Engineer: How does an antibody grip a surface where hydrophobic side chains lie among acidic groups and exposed backbone? That is the problem at this site on a bacterial VOC domain-containing protein.

Target: MTPHLRIARPVTNLAQSKEMYCLGLGLKELGEFSEHDGFSGVMLGLEDASWHLEFTVCHRHPVEPAATADDLLVLYYPDKNQWQKTCQQMLDAGFLTINSFNPYWDVAGRTFIDNDGYRIVLQNRAWPPA

Starting antibody Fv: VH: EVQLVQSGAEVKKPGSSVKVSCKASGGTSKPYLVSWVRQAPGQGLEWMGVILTSIGVANYAQKFQGRVTITADESTSTAYMELSSLRSEDTAVYYCARREPTIPGYDSWGQGTLVTVSS VL: NFMLTQPHSVSESPGKTVTISCTRSSGDDELANLQWYQQRPGSAPTTVIYEDDKRPSGVPDRFSGSIDSSSNSASLTISGLKTEDEADYYCQSYDLDSKEEVFGGGTKLTVL

This is the structural model for those sequences.
């Protein structure tokens, strides 16, 4: 059995990050919690995926997002039409495209940065490679 | 309703720099993406670059790469555009424009700042 | 990089309908995420269409936008023309490869 992956990230604005990622990546709210031991959060994902994102805020000691330029979430989209539509949705959602820190990711992909500086790569390739 | 107010007109000599400010006021939302767009006399709109104000990350049009710097100060809700090595063809009205997340179009434009570059 | 081509000028009588085209130059990608701006003389631009065909609050429904994938072009249609519609109109899209916003050259609308 393979484990289910959660990627947890502190954010500065829970509602804004939820809206951006739902619109940009087509994610759905899988759950949320409010003021549980000083934290609030939302889980975003796809029902059939073995992974999801969790965004949190700590009310007592706010955590500043501090991802480095090479901390990435990478999603592979082998179909070019799907990839292009998703890139457009990211722009519509308010993500900014930037030059990738590692130029490898600019060859077949585009790097997007969110409101907190988290970077997402949409890669127009299959995984694993053909 | 958010209003963008820009700094006043400037007259500059070739080879100098200009820094134009764009302050957001009114409403409760702060600027998210602020773009700079210029318009030479009798010409069309030309995009110069954009800043994501929350994190201070900017992206520039290739034409201006190396001459333009776009910055933001969240504490004053003000964005700045600095253009260096000015030439006569940089004479233009410089606009700032803002958009919120999830709305692709600009929802506010500044009044424009005329920069005249002459000897 | 691609270019957005607009007619230099168009004119039409009050009460009639005008269409302003915006055509993407070369490339395999479809034209999408298209905005239209109105600029009256001496004024800053204002948005009249975003996301191809959506109107901001306060823009009359006689302004409409569309995309034609087969010709890789967009259109701004203004029906029931009024003299106050006399302005320059710019289309704008985004180039994913260059990471730049691209404006069309602008169209001067005259209402005679």
């Amino acid at each position: 059995m393979t484990p289910h992956l959660r990627i947890a990230r502190p954010v500065t604005n829970l509602a804004q990050s939820k809206e951006m990622y739902c619109l940009g990546l087509g994610l759905k709210e899988l759950g949320e919690f409010s003021e549980h031991d000083g934290f609030s959060g939302v889980m975003l994902g796809l029902e059939d995926a073995s992974w999801h994102l969790e965004f949190t805020v700590c009310h007592r000691h706010p955590v500043e997002p501090a991802a480095t330029a090479d901390d990435l979430l990478v999603l592979y989209y082998p179909d070019k039409n799907q990839w292009q539509k998703t890139c457009q949705q990211m722009l519509d959602a308010g993500f900014l495209t930037i030059n990738s820190f590692n130029p490898y990711w600019d060859v077949a992909g585009r790097t997007f940065i969110d409101n907190d500086g988290y970077r997402i790569v949409l890669q127009n390739r299959a995984w694993p490679p053909a | 309703e958010v209003q963008l107010v820009q700094s006043g007109a400037e007259v500059k000599k070739p080879g100098s720099s200009v820094k134009v400010s764009c302050k957001a006021s009114g409403g409760t939302s702060k600027p998210y993406l602020v773009s700079w767009v210029r318009q030479a006399p009798g010409q069309g709109l030309e995009w110069m670059g954009v800043i994501l104000t929350s994190i201070g990350v900017a992206n520039y049009a290739q034409k201006f790469q190396g001459r333009v710097t776009i910055t933001a100060d969240e504490s004053t809700s003000t964005a700045y555009m600095e253009l260096s090595s000015l030439r006569s063809e940089d004479t233009a009205v410089y606009y700032c424009a803002r958009r919120e997340p999830t709305i692709p179009g600009y929802d506010s434009w500044g009044q424009g700042t005329l920069v005249t570059v002459s000897s | 990089n691609f270019m957005l081509t607009q007619p230099h000028s168009v004119s039409e009588s009050p009460g009639k309908t005008v269409t302003i085209s915006c055509t993407r130059s070369s490339g395999d990608d479809e034209l999408a995420n298209l905005q239209w701006y109105q600029q009256r003389p001496g004024s800053a631009p204002t948005t009249v269409i975003y996301e191809d065909d959506k109107r901001p609050s306060g823009v009359p429904d006689r302004f409409s936008g569309s995309i034609d994938s087969s010709s890789n072009s967009a259109s701004l249609t203004i029906s029931g023309l009024k003299t106050e519609d006399e302005a320059d109109y710019y289309c704008q899209s985004y180039d994913l490869d260059s990471k730049e916003e691209v404006f069309g050259g602008g169209t001067k609308l005259t209402v005679l």

Analyst: Every structure and outcome here is computed rather than measured. Numbering is sequential along each chain, and residues without a heavy-chain or light-chain label are the target's.

Engineer: Heavy-chain Ile55 rests against Ile113, Asp116 and Gly117, and heavy-chain Thr102 against Glu19, Leu23 and Ala93. What would you expect from heavy-chain Ile55Arg + Thr102Ile?

Analyst: Expect much weaker binding. No reliable pose emerges, so contacts cannot explain the loss.

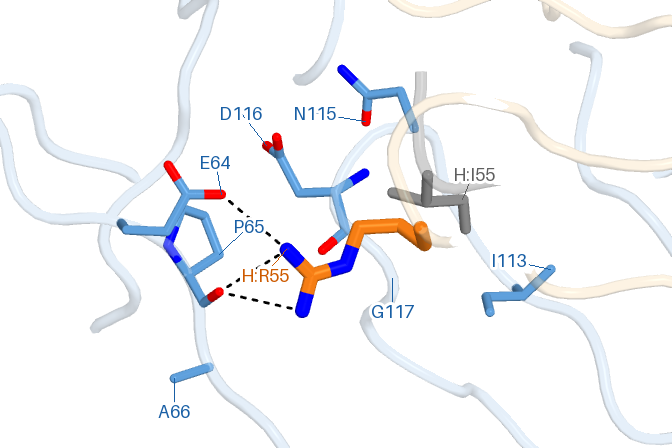
Heavy-chain Ile55Arg, old side chain gray and new orange, with target residues including Ile113, Asp116 and Gly117 in blue. These views use one predicted model apiece and draw its polar contacts as dashes; some don't hold up in repeat predictions, and the text doesn't count them.

Engineer: Heavy-chain Val57 grazes Leu96, Ile98 and Ile113; heavy-chain Arg99 hydrogen-bonds to the backbone of Leu91 and Asp92. How would heavy-chain Val57Glu + Arg99Asn fare?

Analyst: Likely worse than the start. The glutamate meets Ile113, while the asparagine loses contact. Charge beside a hydrophobic patch or the missing bonds could be responsible.

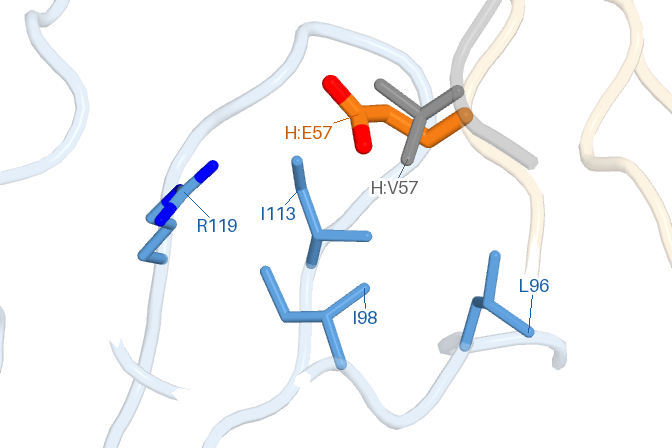
Heavy-chain Val57Glu with target Leu96, Ile98 and Ile113.

Engineer: Heavy-chain Thr102 shares a backbone hydrogen bond with Ala93, and light-chain Glu51 sits near the like-charged Asp92. How does heavy-chain Thr102Arg + light-chain Glu51Arg change affinity?

Analyst: Little change is predicted. Heavy-chain Arg102 forms a salt bridge with Glu19 and the repulsion disappears, but backbone bonds to Leu91, Asp92 and Ala93 go, perhaps cancelling the gains.

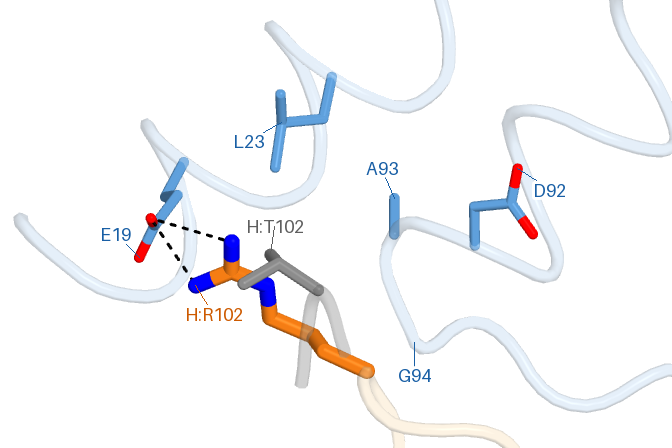
Heavy-chain Thr102Arg with target Glu19 and Ala93.

Engineer: What about heavy-chain Arg99Leu + Ile103Val, replacing that backbone-binding arginine and an isoleucine that brushes Asp92?

Analyst: Expect roughly unchanged binding. Neither replacement holds a steady contact, suggesting the arginine's bonds are dispensable here.

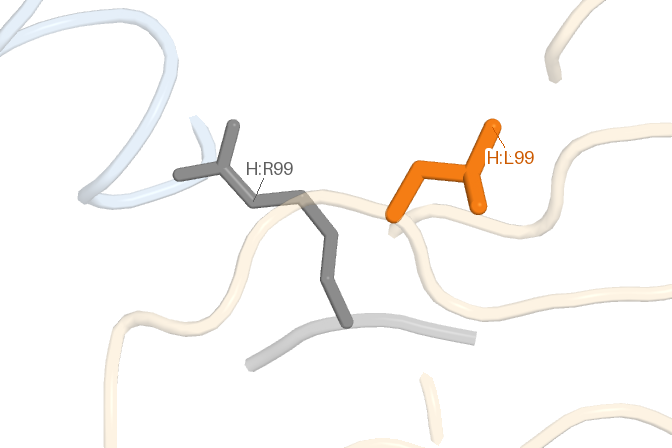
Heavy-chain Arg99Leu, with the old binder laid onto the new pose.

Engineer: Heavy-chain Leu52 skims Leu96 and Ile113 through Asn115; light-chain Asp97 pairs with Arg110. How would heavy-chain Leu52Phe + light-chain Asp97Ser fare?

Analyst: Likely worse than the start. The ring contacts Met20, Leu96, Asp114 and Asn115, but the Arg110 salt bridge goes, as does one between light-chain Asp29 and Lys80. The added packing may not repay those losses.

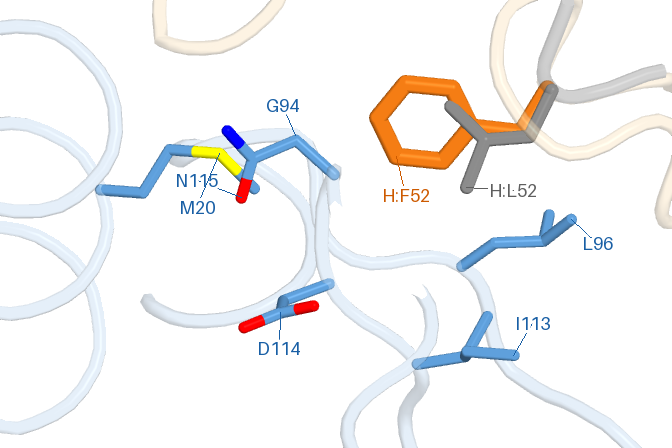
Heavy-chain Leu52Phe with target Met20, Leu96 and Asn115.

Engineer: Light-chain Tyr94 touches Leu91 and hydrogen-bonds to Thr97; light-chain Ser98 has no stable contact. How does light-chain Tyr94Asn + Ser98Ala change affinity?

Analyst: Predicted affinity rises, making this the current lead. The asparagine keeps the Leu91 contact, the alanine makes none, and the first heavy-chain loop gains packing. Several hydrogen bonds vanish, so a better overall fit may matter more, though neither swap can be credited alone.

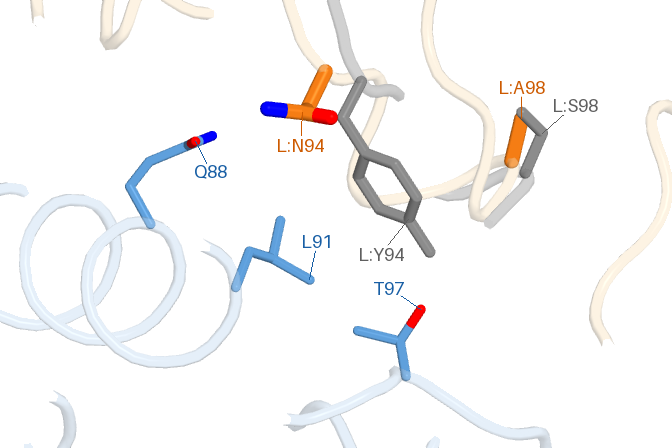
Light-chain Tyr94Asn + Ser98Ala with target Gln88, Leu91 and Thr97.

Engineer: Light-chain Asn33 lies against Gln88 and hydrogen-bonds to Asp92. What would you expect from light-chain Asn33Thr?

Analyst: Expect stronger binding; the swap joins the current lead. Threonine keeps the Asp92 bond, light-chain Ala32 reaches Gln88, and heavy-chain Arg99 regains backbone bonds lost in the previous variant, although the new heavy-chain packing goes. A compact hydrogen-bond donor seems to suit this helix.

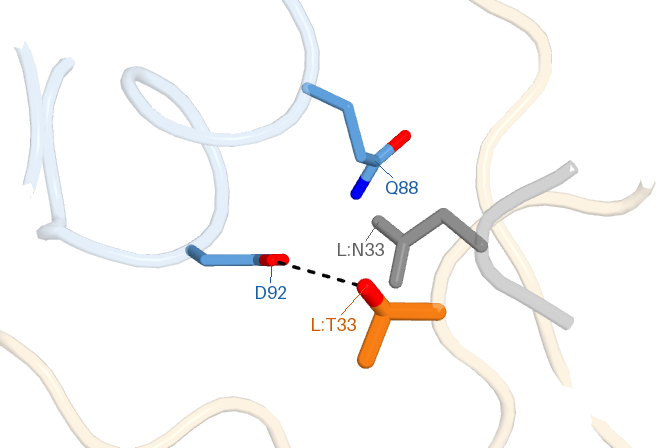
Light-chain Asn33Thr with target Gln88 and Asp92.

Engineer: Light-chain Leu96 touches Cys87. How would light-chain Leu96Asp fare?

Analyst: Likely on par with the current lead, which stays. The aspartate meets Leu91 and forms a salt bridge with Arg110, possibly offsetting lost hydrophobic contact.

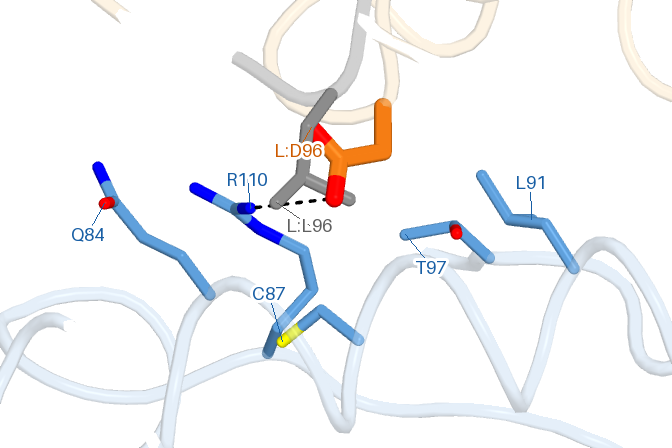
Light-chain Leu96Asp with target Cys87, Leu91 and Arg110.

Engineer: How does heavy-chain Val57Ala, trimming the valine that grazes Leu96, Ile98 and Ile113, change affinity?

Analyst: The prediction leaves it about unchanged. Alanine settles against Ile113, so valine's extra bulk appears unnecessary.

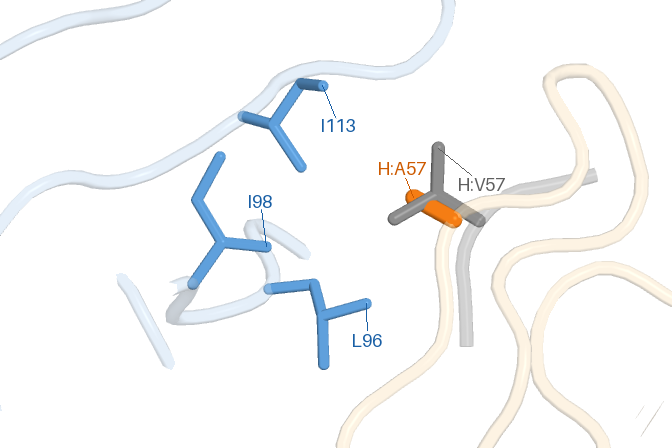
Heavy-chain Val57Ala with target Leu96, Ile98 and Ile113.

Engineer: Heavy-chain Ala58 has no lasting target contact. What would you expect from heavy-chain Ala58Thr?

Analyst: Expect weaker binding. Threonine makes none either, and contacts elsewhere shift both ways without clearly explaining the result.

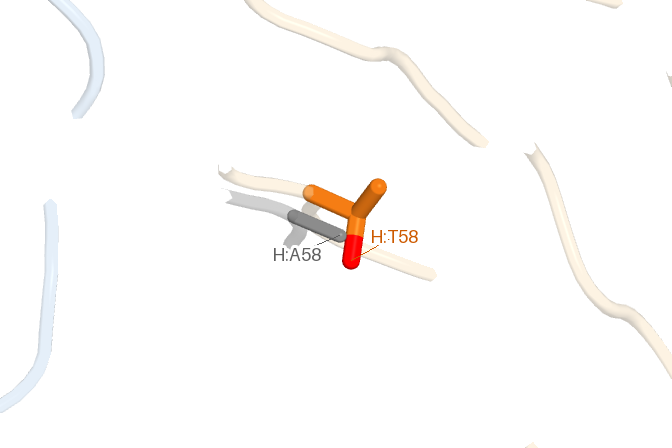
A close-up of heavy-chain Ala58Thr.

Engineer: Light-chain Lys99 touches Thr97 near the like-charged Arg110. Replacing it and that same alanine, how would heavy-chain Ala58Leu + light-chain Lys99Gln fare?

Analyst: Likely far worse than the current lead. The glutamine keeps Thr97 and hydrogen-bonds to target Asn99, while the leucine just brushes Leu96. Those contacts don't explain the drop, but both variants at heavy-chain 58 suggest that its loop tolerates bulk poorly.

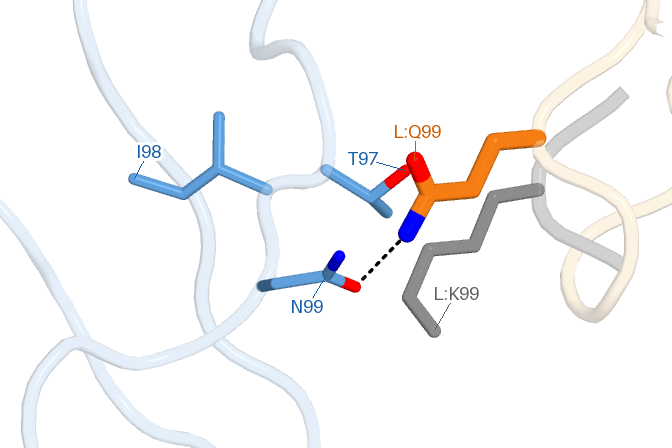
Light-chain Lys99Gln with target Thr97, Ile98 and Asn99.

Engineer: Heavy-chain Leu52 now rests on target Leu96, and light-chain Asn94 on Leu91. How does heavy-chain Leu52Asp + light-chain Asn94His change affinity?

Analyst: Predicted affinity falls sharply. Both replacements keep those partners, but heavy-chain Pro101 loses Gln16 and Met20. Stripping water from a carboxylate to set it against leucine is plausibly costly, though the histidine may contribute.

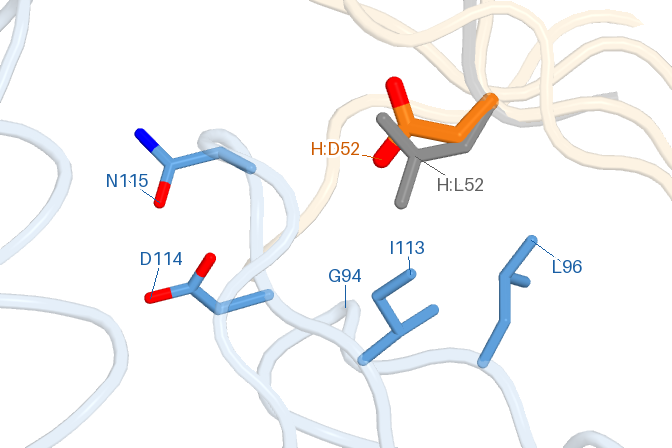
Heavy-chain Leu52Asp with target Leu96, Ile113 and Asp114.

Engineer: Heavy-chain Tyr32 contacts Met20 and Asn115 and hydrogen-bonds to the Gly94 backbone; heavy-chain Arg99 holds Leu91 and Asp92. What would you expect from heavy-chain Tyr32Leu + Arg99Asn?

Analyst: Expect weaker binding. The leucine retains Met20 and Gly94, but both positions lose their hydrogen bonds, and the third heavy-chain loop loses packing. Together the swaps may loosen that region.

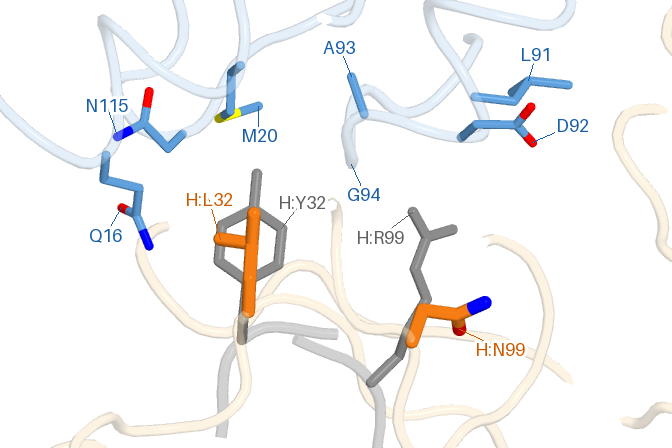
Heavy-chain Tyr32Leu + Arg99Asn with target Met20, Asp92 and Gly94.

Engineer: Heavy-chain Thr102 nestles among Glu19, Met20, Leu23 and Ala93, while light-chain Glu30 has no steady partner. How would heavy-chain Thr102Val + light-chain Glu30Leu fare?

Analyst: Likely level with the current lead. Valine preserves those contacts and the Ala93 backbone bond, suggesting the hydroxyl is optional. The leucine only skims Gln84 and Gln88.

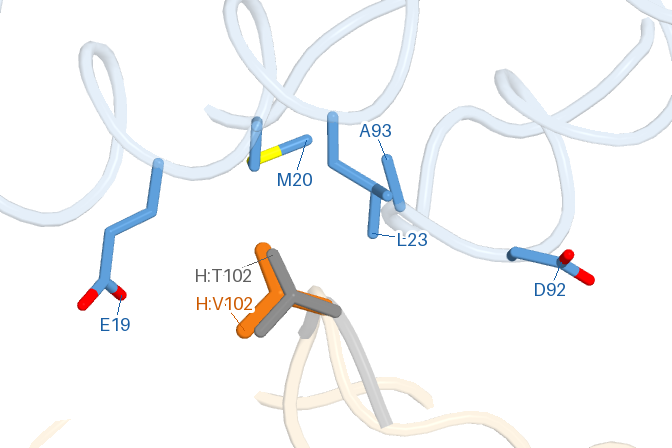
Heavy-chain Thr102Val with target Glu19, Met20, Leu23 and Ala93.

Engineer: How does light-chain Asp97Glu, lengthening the salt-bridge partner of Arg110, change affinity?

Analyst: Modelled affinity holds about steady. Glutamate hardly reaches Arg110, so that bridge may contribute little.

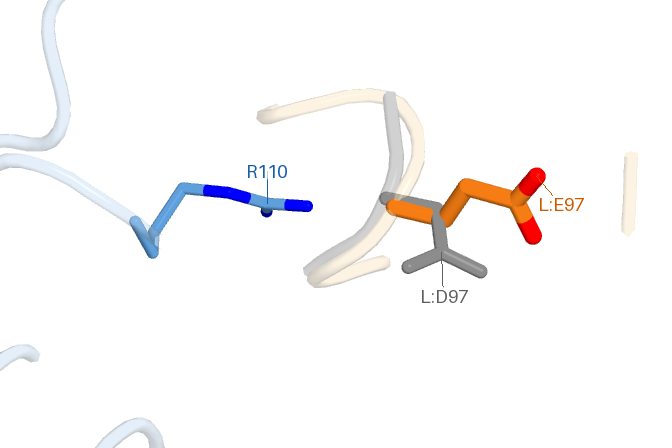
Light-chain Asp97Glu with target Arg110.

Engineer: What would you expect from heavy-chain Tyr32Asn + light-chain Leu96Phe, replacing the tyrosine on Met20, Gly94 and Asn115 and the leucine on Cys87?

Analyst: Expect weaker binding. The phenylalanine spreads across Cys87, Gln88 and Leu91, but the asparagine disengages. Losing the tyrosine's contacts may outweigh the new packing.

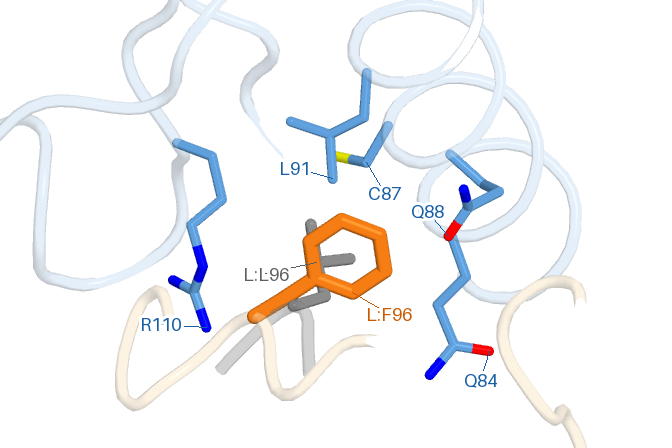
Light-chain Leu96Phe with target Cys87, Gln88 and Leu91.

Engineer: Heavy-chain Pro101 touches Gln16 and Met20, and light-chain Ala32 touches Gln88. How would heavy-chain Pro101Leu + light-chain Ala32Asn fare?

Analyst: Likely better than the current lead, so both swaps are kept. Those contacts persist, and the leucine adds packing and a backbone hydrogen bond with Gly94. Light-chain Asn94 also bonds to Gln88, and light-chain Leu96 reaches Leu91. Unlike proline, leucine has a backbone NH to donate, which may help, but neither swap is isolated.

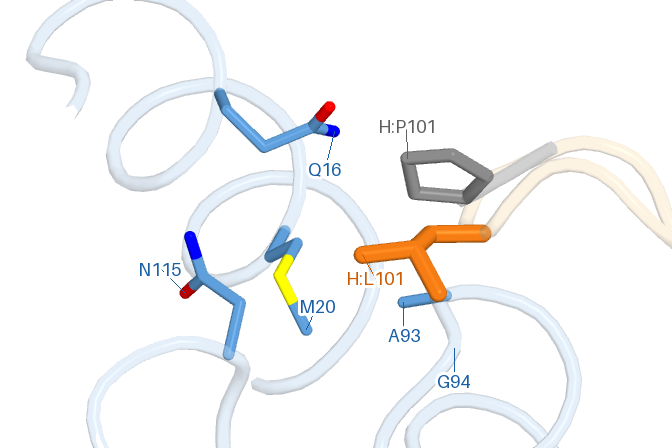
Heavy-chain Pro101Leu with target Gln16, Met20 and Gly94.

Engineer: Which variant ranks highest overall?

Analyst: The one carrying heavy-chain Pro101Leu and light-chain Ala32Asn + Asn33Thr + Tyr94Asn + Ser98Ala. It is predicted to bind far better than the start, with a confidently modelled interface.

Its sequence: VH: EVQLVQSGAEVKKPGSSVKVSCKASGGTSKPYLVSWVRQAPGQGLEWMGVILTSIGVANYAQKFQGRVTITADESTSTAYMELSSLRSEDTAVYYCARRELTIPGYDSWGQGTLVTVSS VL: NFMLTQPHSVSESPGKTVTISCTRSSGDDELNTLQWYQQRPGSAPTTVIYEDDKRPSGVPDRFSGSIDSSSNSASLTISGLKTEDEADYYCQSNDLDAKEEVFGGGTKLTVL

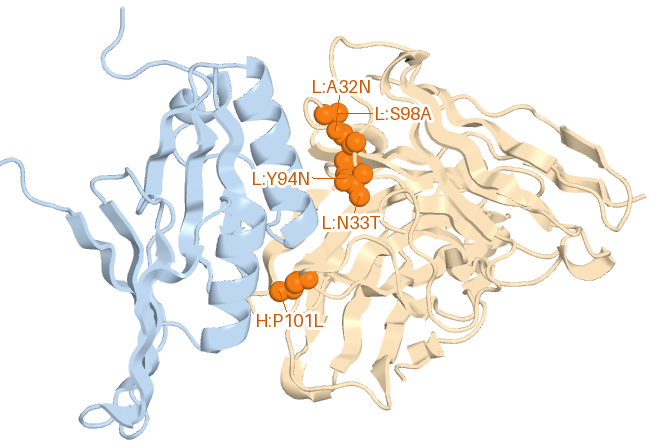
The final complex, target pale blue and binder pale orange, with side chains that differ from the start as orange spheres.

Engineer: So what does this target want from a binder?

Analyst: The predictions favor compact polar side chains facing Gln88 and Asp92: threonine at light-chain 33, the one gain traced to a single swap, with asparagines at light-chain 32 and 94. They favor heavy-chain Leu101 against Met20 and the Gly94 backbone, beside heavy-chain 102, where threonine and valine pack alike.

The patch around target Leu96 and Ile113 appears to prefer aliphatic residues at heavy-chain 52, 55 and 57. Tyrosine at heavy-chain 32 seems worth retaining, although it is not among the final modelled contacts and its replacements come paired with other swaps. Light-chain 96 and 97 are more tolerant, and variants that add salt bridges bring no clear predicted gain.

The predictions argue against enlarging heavy-chain Ala58 and, more tentatively because those swaps come in pairs, against asparagine at heavy-chain 99 or charge at heavy-chain 52, 55 and 57.